User: My target is a DUF6438 domain-containing protein from Allomuricauda flava: MIMTLVLFSCRTNEKVMGQEMANETLVSYSKGPCLGGRCPVYRLEVYVNGTYYLKKSKGAYSQRELEGKLSDDELKVLNQVLASIPSEVAPFKRIRDVPVTGLTYQGKKHRYHASRIEGPLHTINSRMEELVSTIHAR
The starting nanobody, numbered sequentially, is: QVQLVESGGGLVQAGGSLRLSCAASGSLSSIFSIGWYRQAPGKERELVAAIATEDGDTYYADSVKGRFTISRDNAKNTVYLQMNSLKPEDTAVYYCAAFDYERVRWYWGQGTQVTVSS

The predicted pose of the binder on its target:
């Protein structure tokens, strides 16, 4: 998965920029399962240089992997949205049979139920869901 | 990083019982559920029963409710499927499967044959 950056050989003349843009995770966003296996399940990883990897699962046999690169505008909007993430991670108590959403930014992992959040986290979650939909439509 | 080993399959007459076991090992901290799928000849693999690792909640397909019971022994990292009142239509290869929510990945056992004769 990290090998996606190995394909960017055009950075040989800009060693400093290439090394600074090597495959560090900017944000990880995941939507967890429900027990009967019918809920959408995915994990989006976006790297600092705007490349991404989306892995989706629909039931036990339907797995799809998509990769690519966000446009400059998309990455700019994403960074603006991420800047509003709360700096402290709230305690999380799982509700039985409700999918768990995960959002990891700057090494801090937020876990929550998307139907139970308010404020900045709700706004960020909505933008991440829109991003996943946009990537999937490509 | 997750290994599942099934056992307990075999031949049984209709109305009989079997207990399947699935021993799980490896990195289990992000496993959401462990369950049983089955595949009969010429049919798609279907979910039979599952148990959530965090809270023990269970799921059963309608075709097995009241006859099959899934349970977990946390000390042994083993999931069991007790199959009672077996019918010829329960004949299938039964697979243990685990879902890792962090990696968005399914892990599968090798399968165990269950044959129910009339």
């Amino acid at each position: 998965m990290i090998m996606t950056l190995v394909l960017f050989s055009c950075r040989t003349n800009e060693k400093v920029m290439g090394q600074e843009m090597a495959n560090e995770t900017l944000v990880s966003y995941s939507k967890g399962p429900c027990l009967g296996g019918r809920c959408p399940v995915y994990r989006l990883e976006v790297y600092v240089n705007g490349t991404y990897y989306l892995k989706k699962s629909k039931g036990a046999y339907s797995q799809r992997e998509l990769e690519g690169k966000l446009s400059d505008d998309e990455l700019k909007v994403l960074n603006q949205v991420l800047a509003s993430i709360p700096s402290e991670v709230a305690p999380f108590k799982r509700i039985r049979d409700v999918p768990v959403t995960g959002l990891t930014y700057q090494g801090k992992k937020h876990r929550y139920h998307a139907s139970r959040i308010e404020g900045p986290l709700h706004t960020i979650n909505s933008r991440m869901e829109e991003l996943v939909s946009t990537i999937h439509a490509r | 990083q997750v290994q599942l080993v099934e056992s307990g399959g075999g031949l049984v007459q209709a109305g009989g019982s079997l207990r399947l076991s699935c021993a799980a090992s490896g990195s289990l901290s992000s496993i959401f559920s462990i369950g049983w799928y089955r595949q009969a000849p010429g049919k798609e693999r279907e979910l039979v029963a599952a148990i959530a690792t965090e809270d023990g909640d269970t799921y059963y397909a309608d075709s097995v409710k009241g006859r099959f019971t899934i349970s977990r022994d946390n000390a042994k990292n083993t999931v069991y499927l007790q199959m009672n009142s077996l019918k010829p239509e329960d004949t299938a290869v039964y697979y243990c499967a685990a879902f890792d929510y962090e990696r968005v990945r399914w892990y599968w056992g090798q399968g165990t044959q269950v044959t129910v004769s009339s």
How does it sit?

Reply: Its CDR1 and CDR2 gather around target P33, L35, R94 and R96. CDR3 runs along the strands bearing target R43 and K55, while framework residues meet target G36, A60 and Y61. All structures and binding effects here come from prediction, not laboratory testing. The best design so far serves as the template for each swap.

User: Binder F32 in CDR1 rests on target P33, L35 and R94; W106 in CDR3 contacts target S57, G59 and A60. Is F32L with W106Y affinity-enhancing, reducing or neutral?

Reply: Strongly reducing, by prediction. No reliable pose emerges, and neither swap can be singled out.

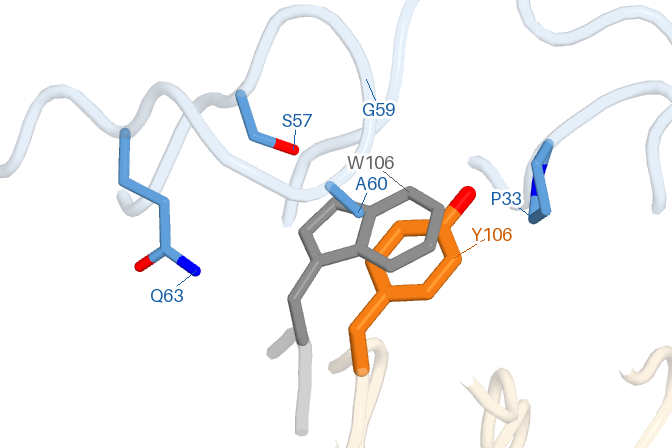
W106Y near target S57, G59 and A60, with the old side chain gray, the new orange and target residues blue. These views use one predicted model apiece and draw its polar contacts as dashes; the description keeps to bonds found in a majority of the models.

User: Y101 in CDR3 grazes target R111. Is Y101D worth synthesizing for tighter binding?

Reply: Yes, predicted binding improves, making this the template. D101 settles against target P33, although binder E102 loses its salt bridge to target K109. A smaller side chain may fit this spot better.

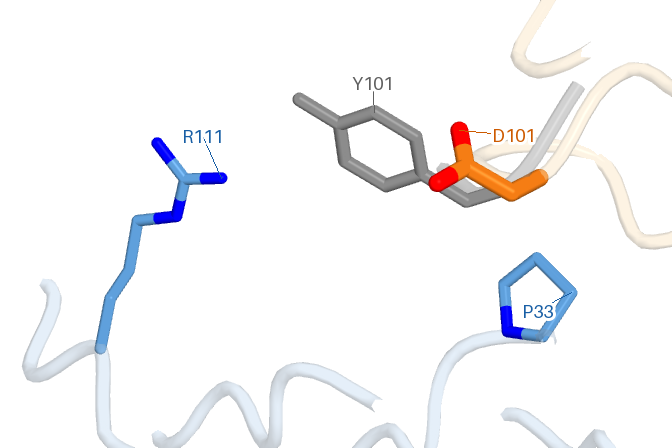
Y101D with target P33 and R111.

User: In CDR2, A50 touches target L35, and Y59 touches L35 and G36. In CDR3, R103 and W106 hydrogen-bond to target K55 and G59, respectively. Could A50W, Y59I, R103L and W106V together boost binding?

Reply: No, predicted binding falls sharply, with no dependable pose. Tryptophan might crowd target L35, but no swap is isolated.

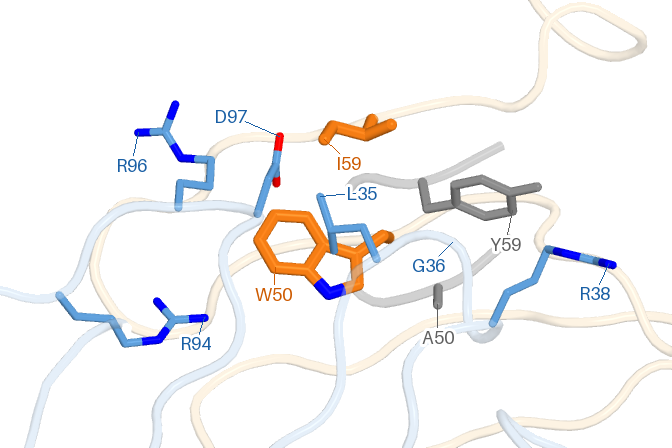
Y59I and A50W near target L35 and G36.

User: F32 now lies against target P33, C34, L35 and R94. True or false: F32D binds about as well as the template?

Reply: False; it is predicted to bind far worse, without a credible pose. Aspartate probably cannot replace the ring's cover over this largely nonpolar patch, even with an arginine nearby.

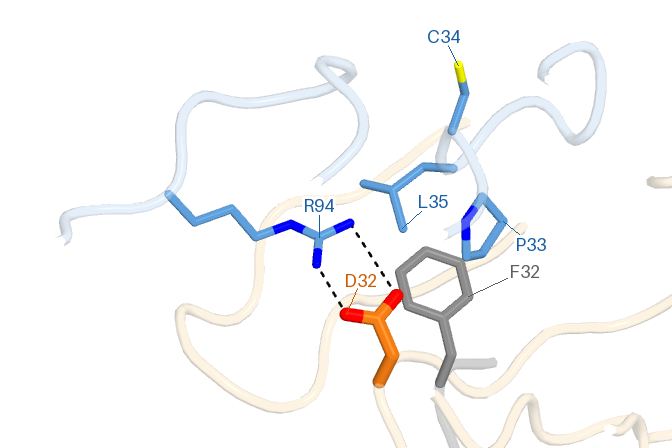
F32D with target P33, C34, L35 and R94.

User: T58 in CDR2 only brushes target L35. Does T58L make the binder stick better?

Reply: No, modelled binding stays roughly level, so the template stands. Leucine also just brushes L35, suggesting its extra nonpolar surface goes unused.

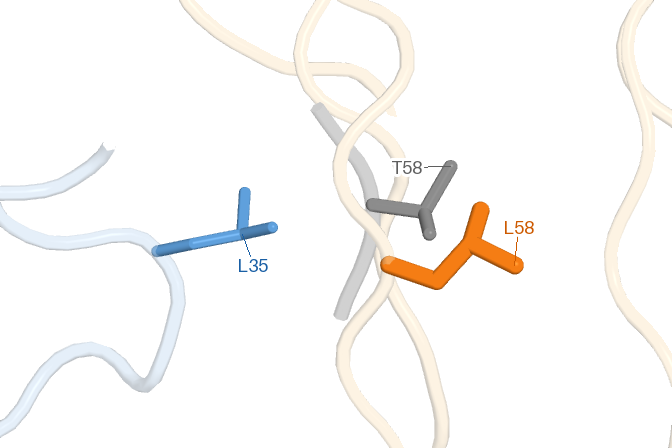
T58L beside target L35.

User: Y59 rests on target L35 and G36. Is Y59F better, worse or the same?

Reply: About the same, by prediction. Phenylalanine keeps both contacts, so the hydroxyl looks dispensable. Binder D55 loses its salt bridge to target R96 at no evident cost.

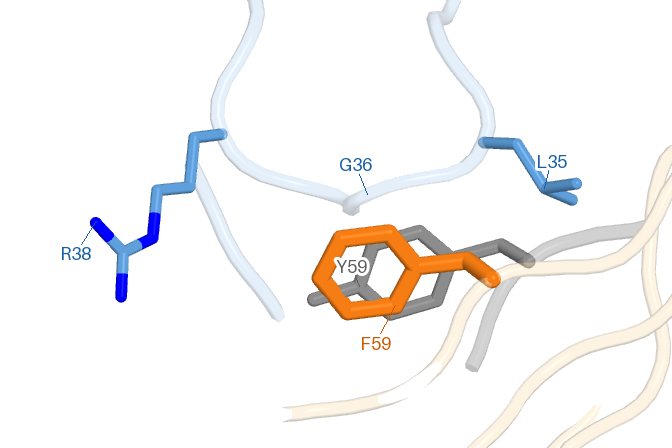
Y59F with target L35 and G36.

User: S33 in CDR1 skims target L35. How would you categorise S33M?

Reply: Affinity-reducing in the model. Methionine presses against L35, but binder F32, D101 and V104 lose contact with target C34, P33 and K55, respectively. The added bulk may push its neighbours out of place.

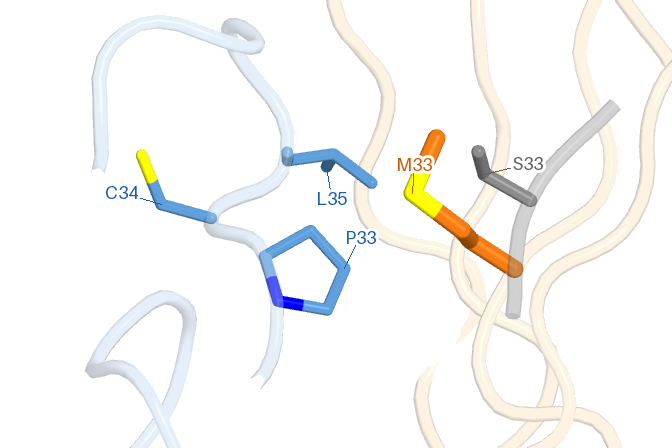
S33M with target P33, C34 and L35.

User: In CDR2, D55 and D57 form salt bridges with target R96, and D57 also touches L35. F32 and D101 share target P33. Is combining F32I, D55E, D57Y and D101Q worthwhile?

Reply: No, computed binding is far worse. I32 keeps only target P33, Q101 has no stable partner, and both R96 bridges vanish, though Y57 lies against target L35, R96 and D97. Reduced cover at position 32 plausibly contributes.

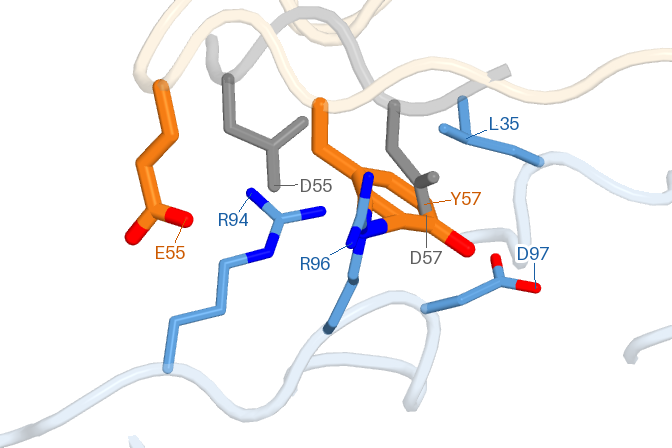
D57Y and D55E near target L35, R94, R96 and D97.

User: Y59 sits on target L35 and G36, while R103 makes a backbone hydrogen bond with target K55. Could Y59H with R103K strengthen binding?

Reply: No, predicted binding holds level, and the template stays. Histidine offers another flat ring to the same residues, and lysine keeps the bond, as suits a backbone interaction.

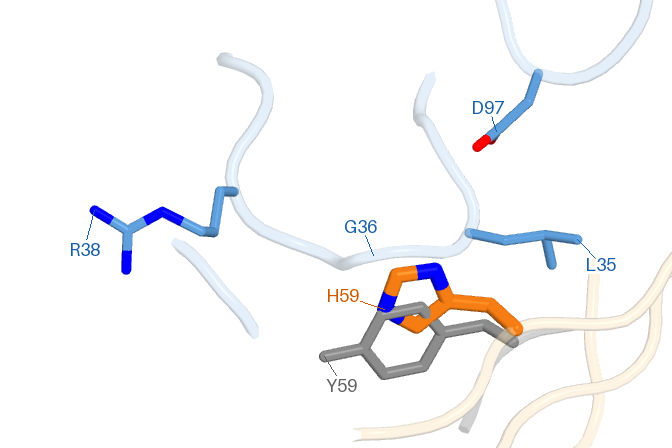
Y59H with target L35 and G36.

User: F32 and D101 touch target P33, I51 in CDR2 grazes L35, and D55 pairs with R96. True or false: F32Q, I51V, D55G and D101N together match the template?

Reply: False; the prediction is far worse, with no trustworthy pose. A polar residue replacing F32 is a suspect, though the other swaps may contribute.

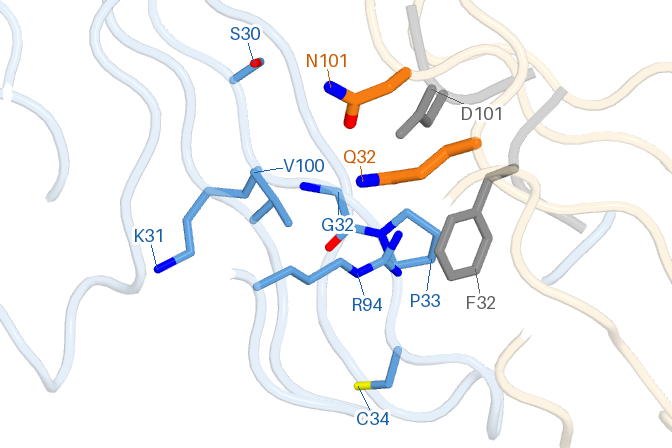
F32Q and D101N near target P33, C34 and R94.

User: F32 covers target P33, C34, L35 and R94, and W106 meets G59 and A60. Does F32Y with W106F improve the grip?

Reply: No, predicted binding worsens. Both rings keep most contacts, but Y32 loses target C34 and F106 cannot hydrogen-bond to target G59. Even these conservative swaps seem to disturb the fit, though their shares are unknown.

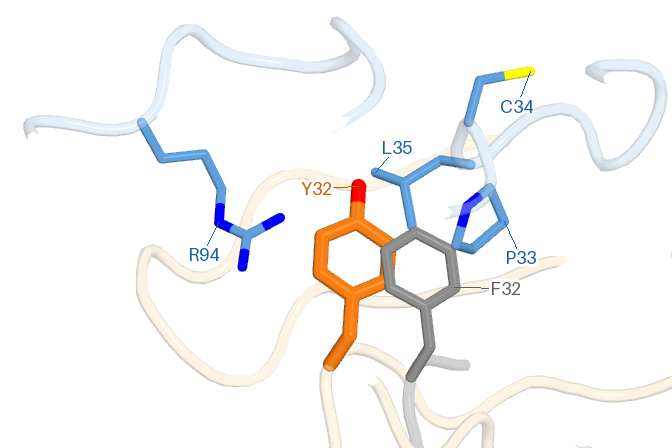
F32Y with target P33, C34, L35 and R94.

User: Binder S30 in CDR1 has no lasting contact; F99 in CDR3 touches target P33 and V41. Is S30G with F99V better, worse or the same?

Reply: Better, as modelled, and it becomes the template. G30 still has no partner, V99 keeps only P33, and binder V104 gains target Y42. Smaller residues may let the loops settle, but the contacts do not clearly explain the gain.

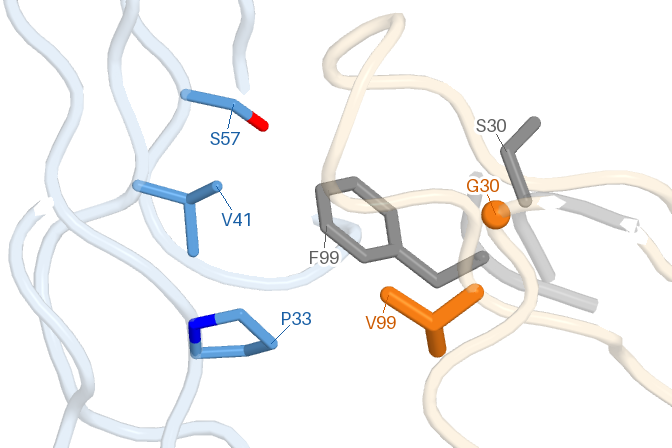
F99V and S30G with target P33, V41 and S57.

User: In CDR3, D100 has no steady partner, D101 touches target P33, R105 grazes K55 and Q63, and W106 rests on G59 and A60. How would you classify D100E, D101Q, R105K and W106V together?

Reply: Affinity-enhancing by prediction, so all four enter the template. Q101 hydrogen-bonds to target R94, while E100, K105 and V106 make little or no contact. Binder E102 regains target K109, and V104 adds target S57 and Q63. The loop seems to reseat as a whole, so no single swap earns the credit.

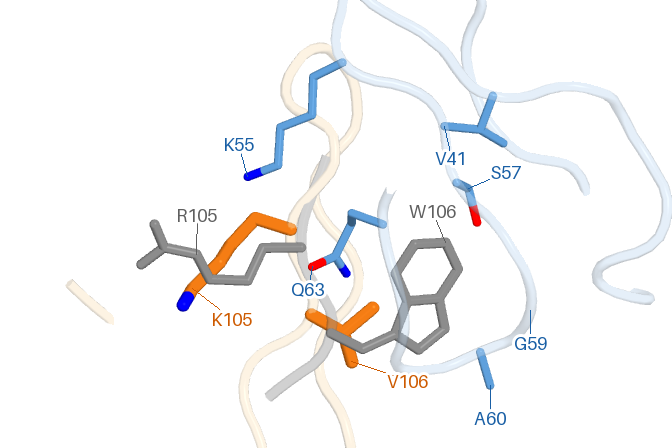
W106V and R105K near target K55, S57, A60 and Q63.

User: D57 touches target L35 and pairs with R96, close to the negative D97. Is D57T worth making?

Reply: Probably not; predicted binding looks unchanged. Threonine keeps L35 but loses R96. Relief from repulsion by target D97 may offset the lost salt bridge.

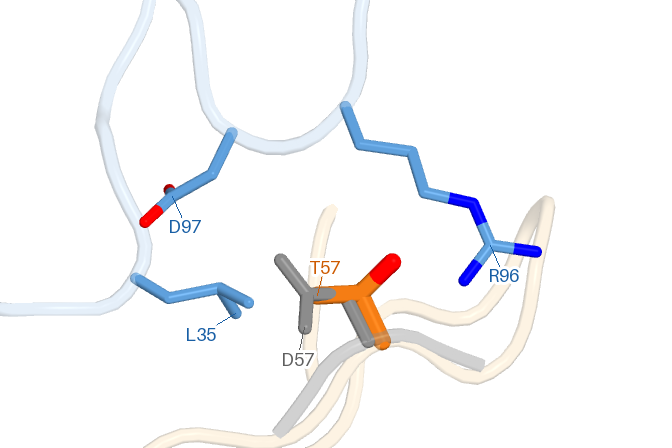
D57T with target L35, R96 and D97.

User: In CDR2, A52 and D57 touch target L35, while E54 and D57 pair with R94 and R96, respectively. R103 skims target R43. Could A52L, E54D, D57E and R103K together boost binding?

Reply: No, the model has it falling steeply. The shorter D54 loses the R94 bridge, E57 keeps R96 but leaves L35, and K103 has no steady contact. L52 still touches target L35 and may crowd it. Crowding and the lost bridge are both plausible causes.

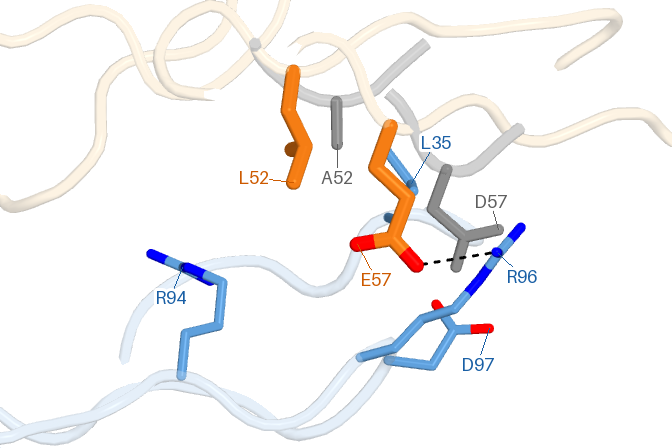
D57E and A52L with target L35, R94 and R96.

User: R103 makes only glancing contact with target R43. True or false: R103L alone binds about as well as the template?

Reply: True, by prediction, so the template stays. Leucine rests against R43 without clear benefit, suggesting that this side chain matters little here.

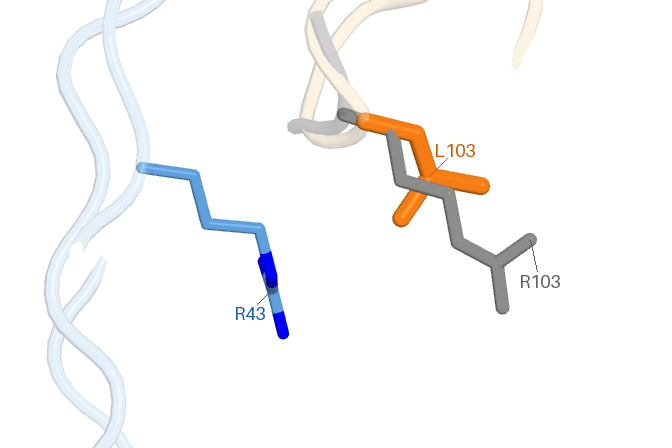
R103L beside target R43.

User: Which design comes out best, and what does this target want?

Reply: The best carries S30G, F99V, D100E, Y101Q (by way of D101), R105K and W106V. Its predicted binding is far better than the start's, with a moderately confident interface.

Its sequence is: QVQLVESGGGLVQAGGSLRLSCAASGSLSGIFSIGWYRQAPGKERELVAAIATEDGDTYYADSVKGRFTISRDNAKNTVYLQMNSLKPEDTAVYYCAAVEQERVKVYWGQGTQVTVSS

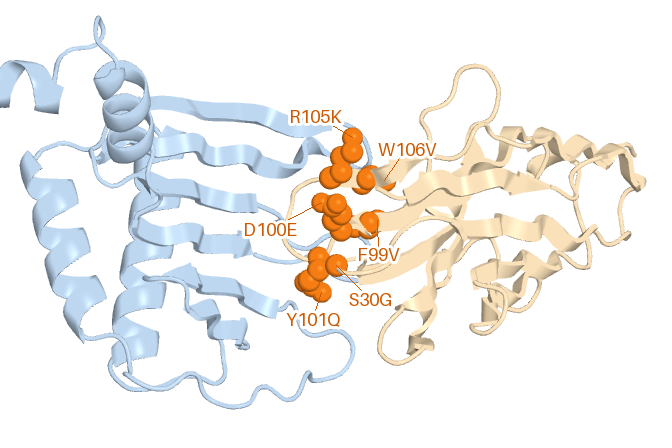
The final complex, target pale blue and binder pale orange, with side chains that differ from the start as orange spheres.

The predictions favor phenylalanine at binder position 32, over target P33, C34, L35 and R94. Every design replacing it fares worse, though only aspartate is tried alone. Around target L35, they favor small residues at 33 and, less certainly, 50 and 52, with a ring at 59.

In CDR3, they favor compact V99 against target P33, polar Q101 at R94, E102 paired with K109, and V104 nestled against target Y42 and K55 to S57. Binder E54 looks worth keeping for its bridge to target R94, whereas bridges to R96 seem expendable, and positions 58 and 103 tolerate the single swaps tried. Above all, they argue against replacing F32 or crowding target L35.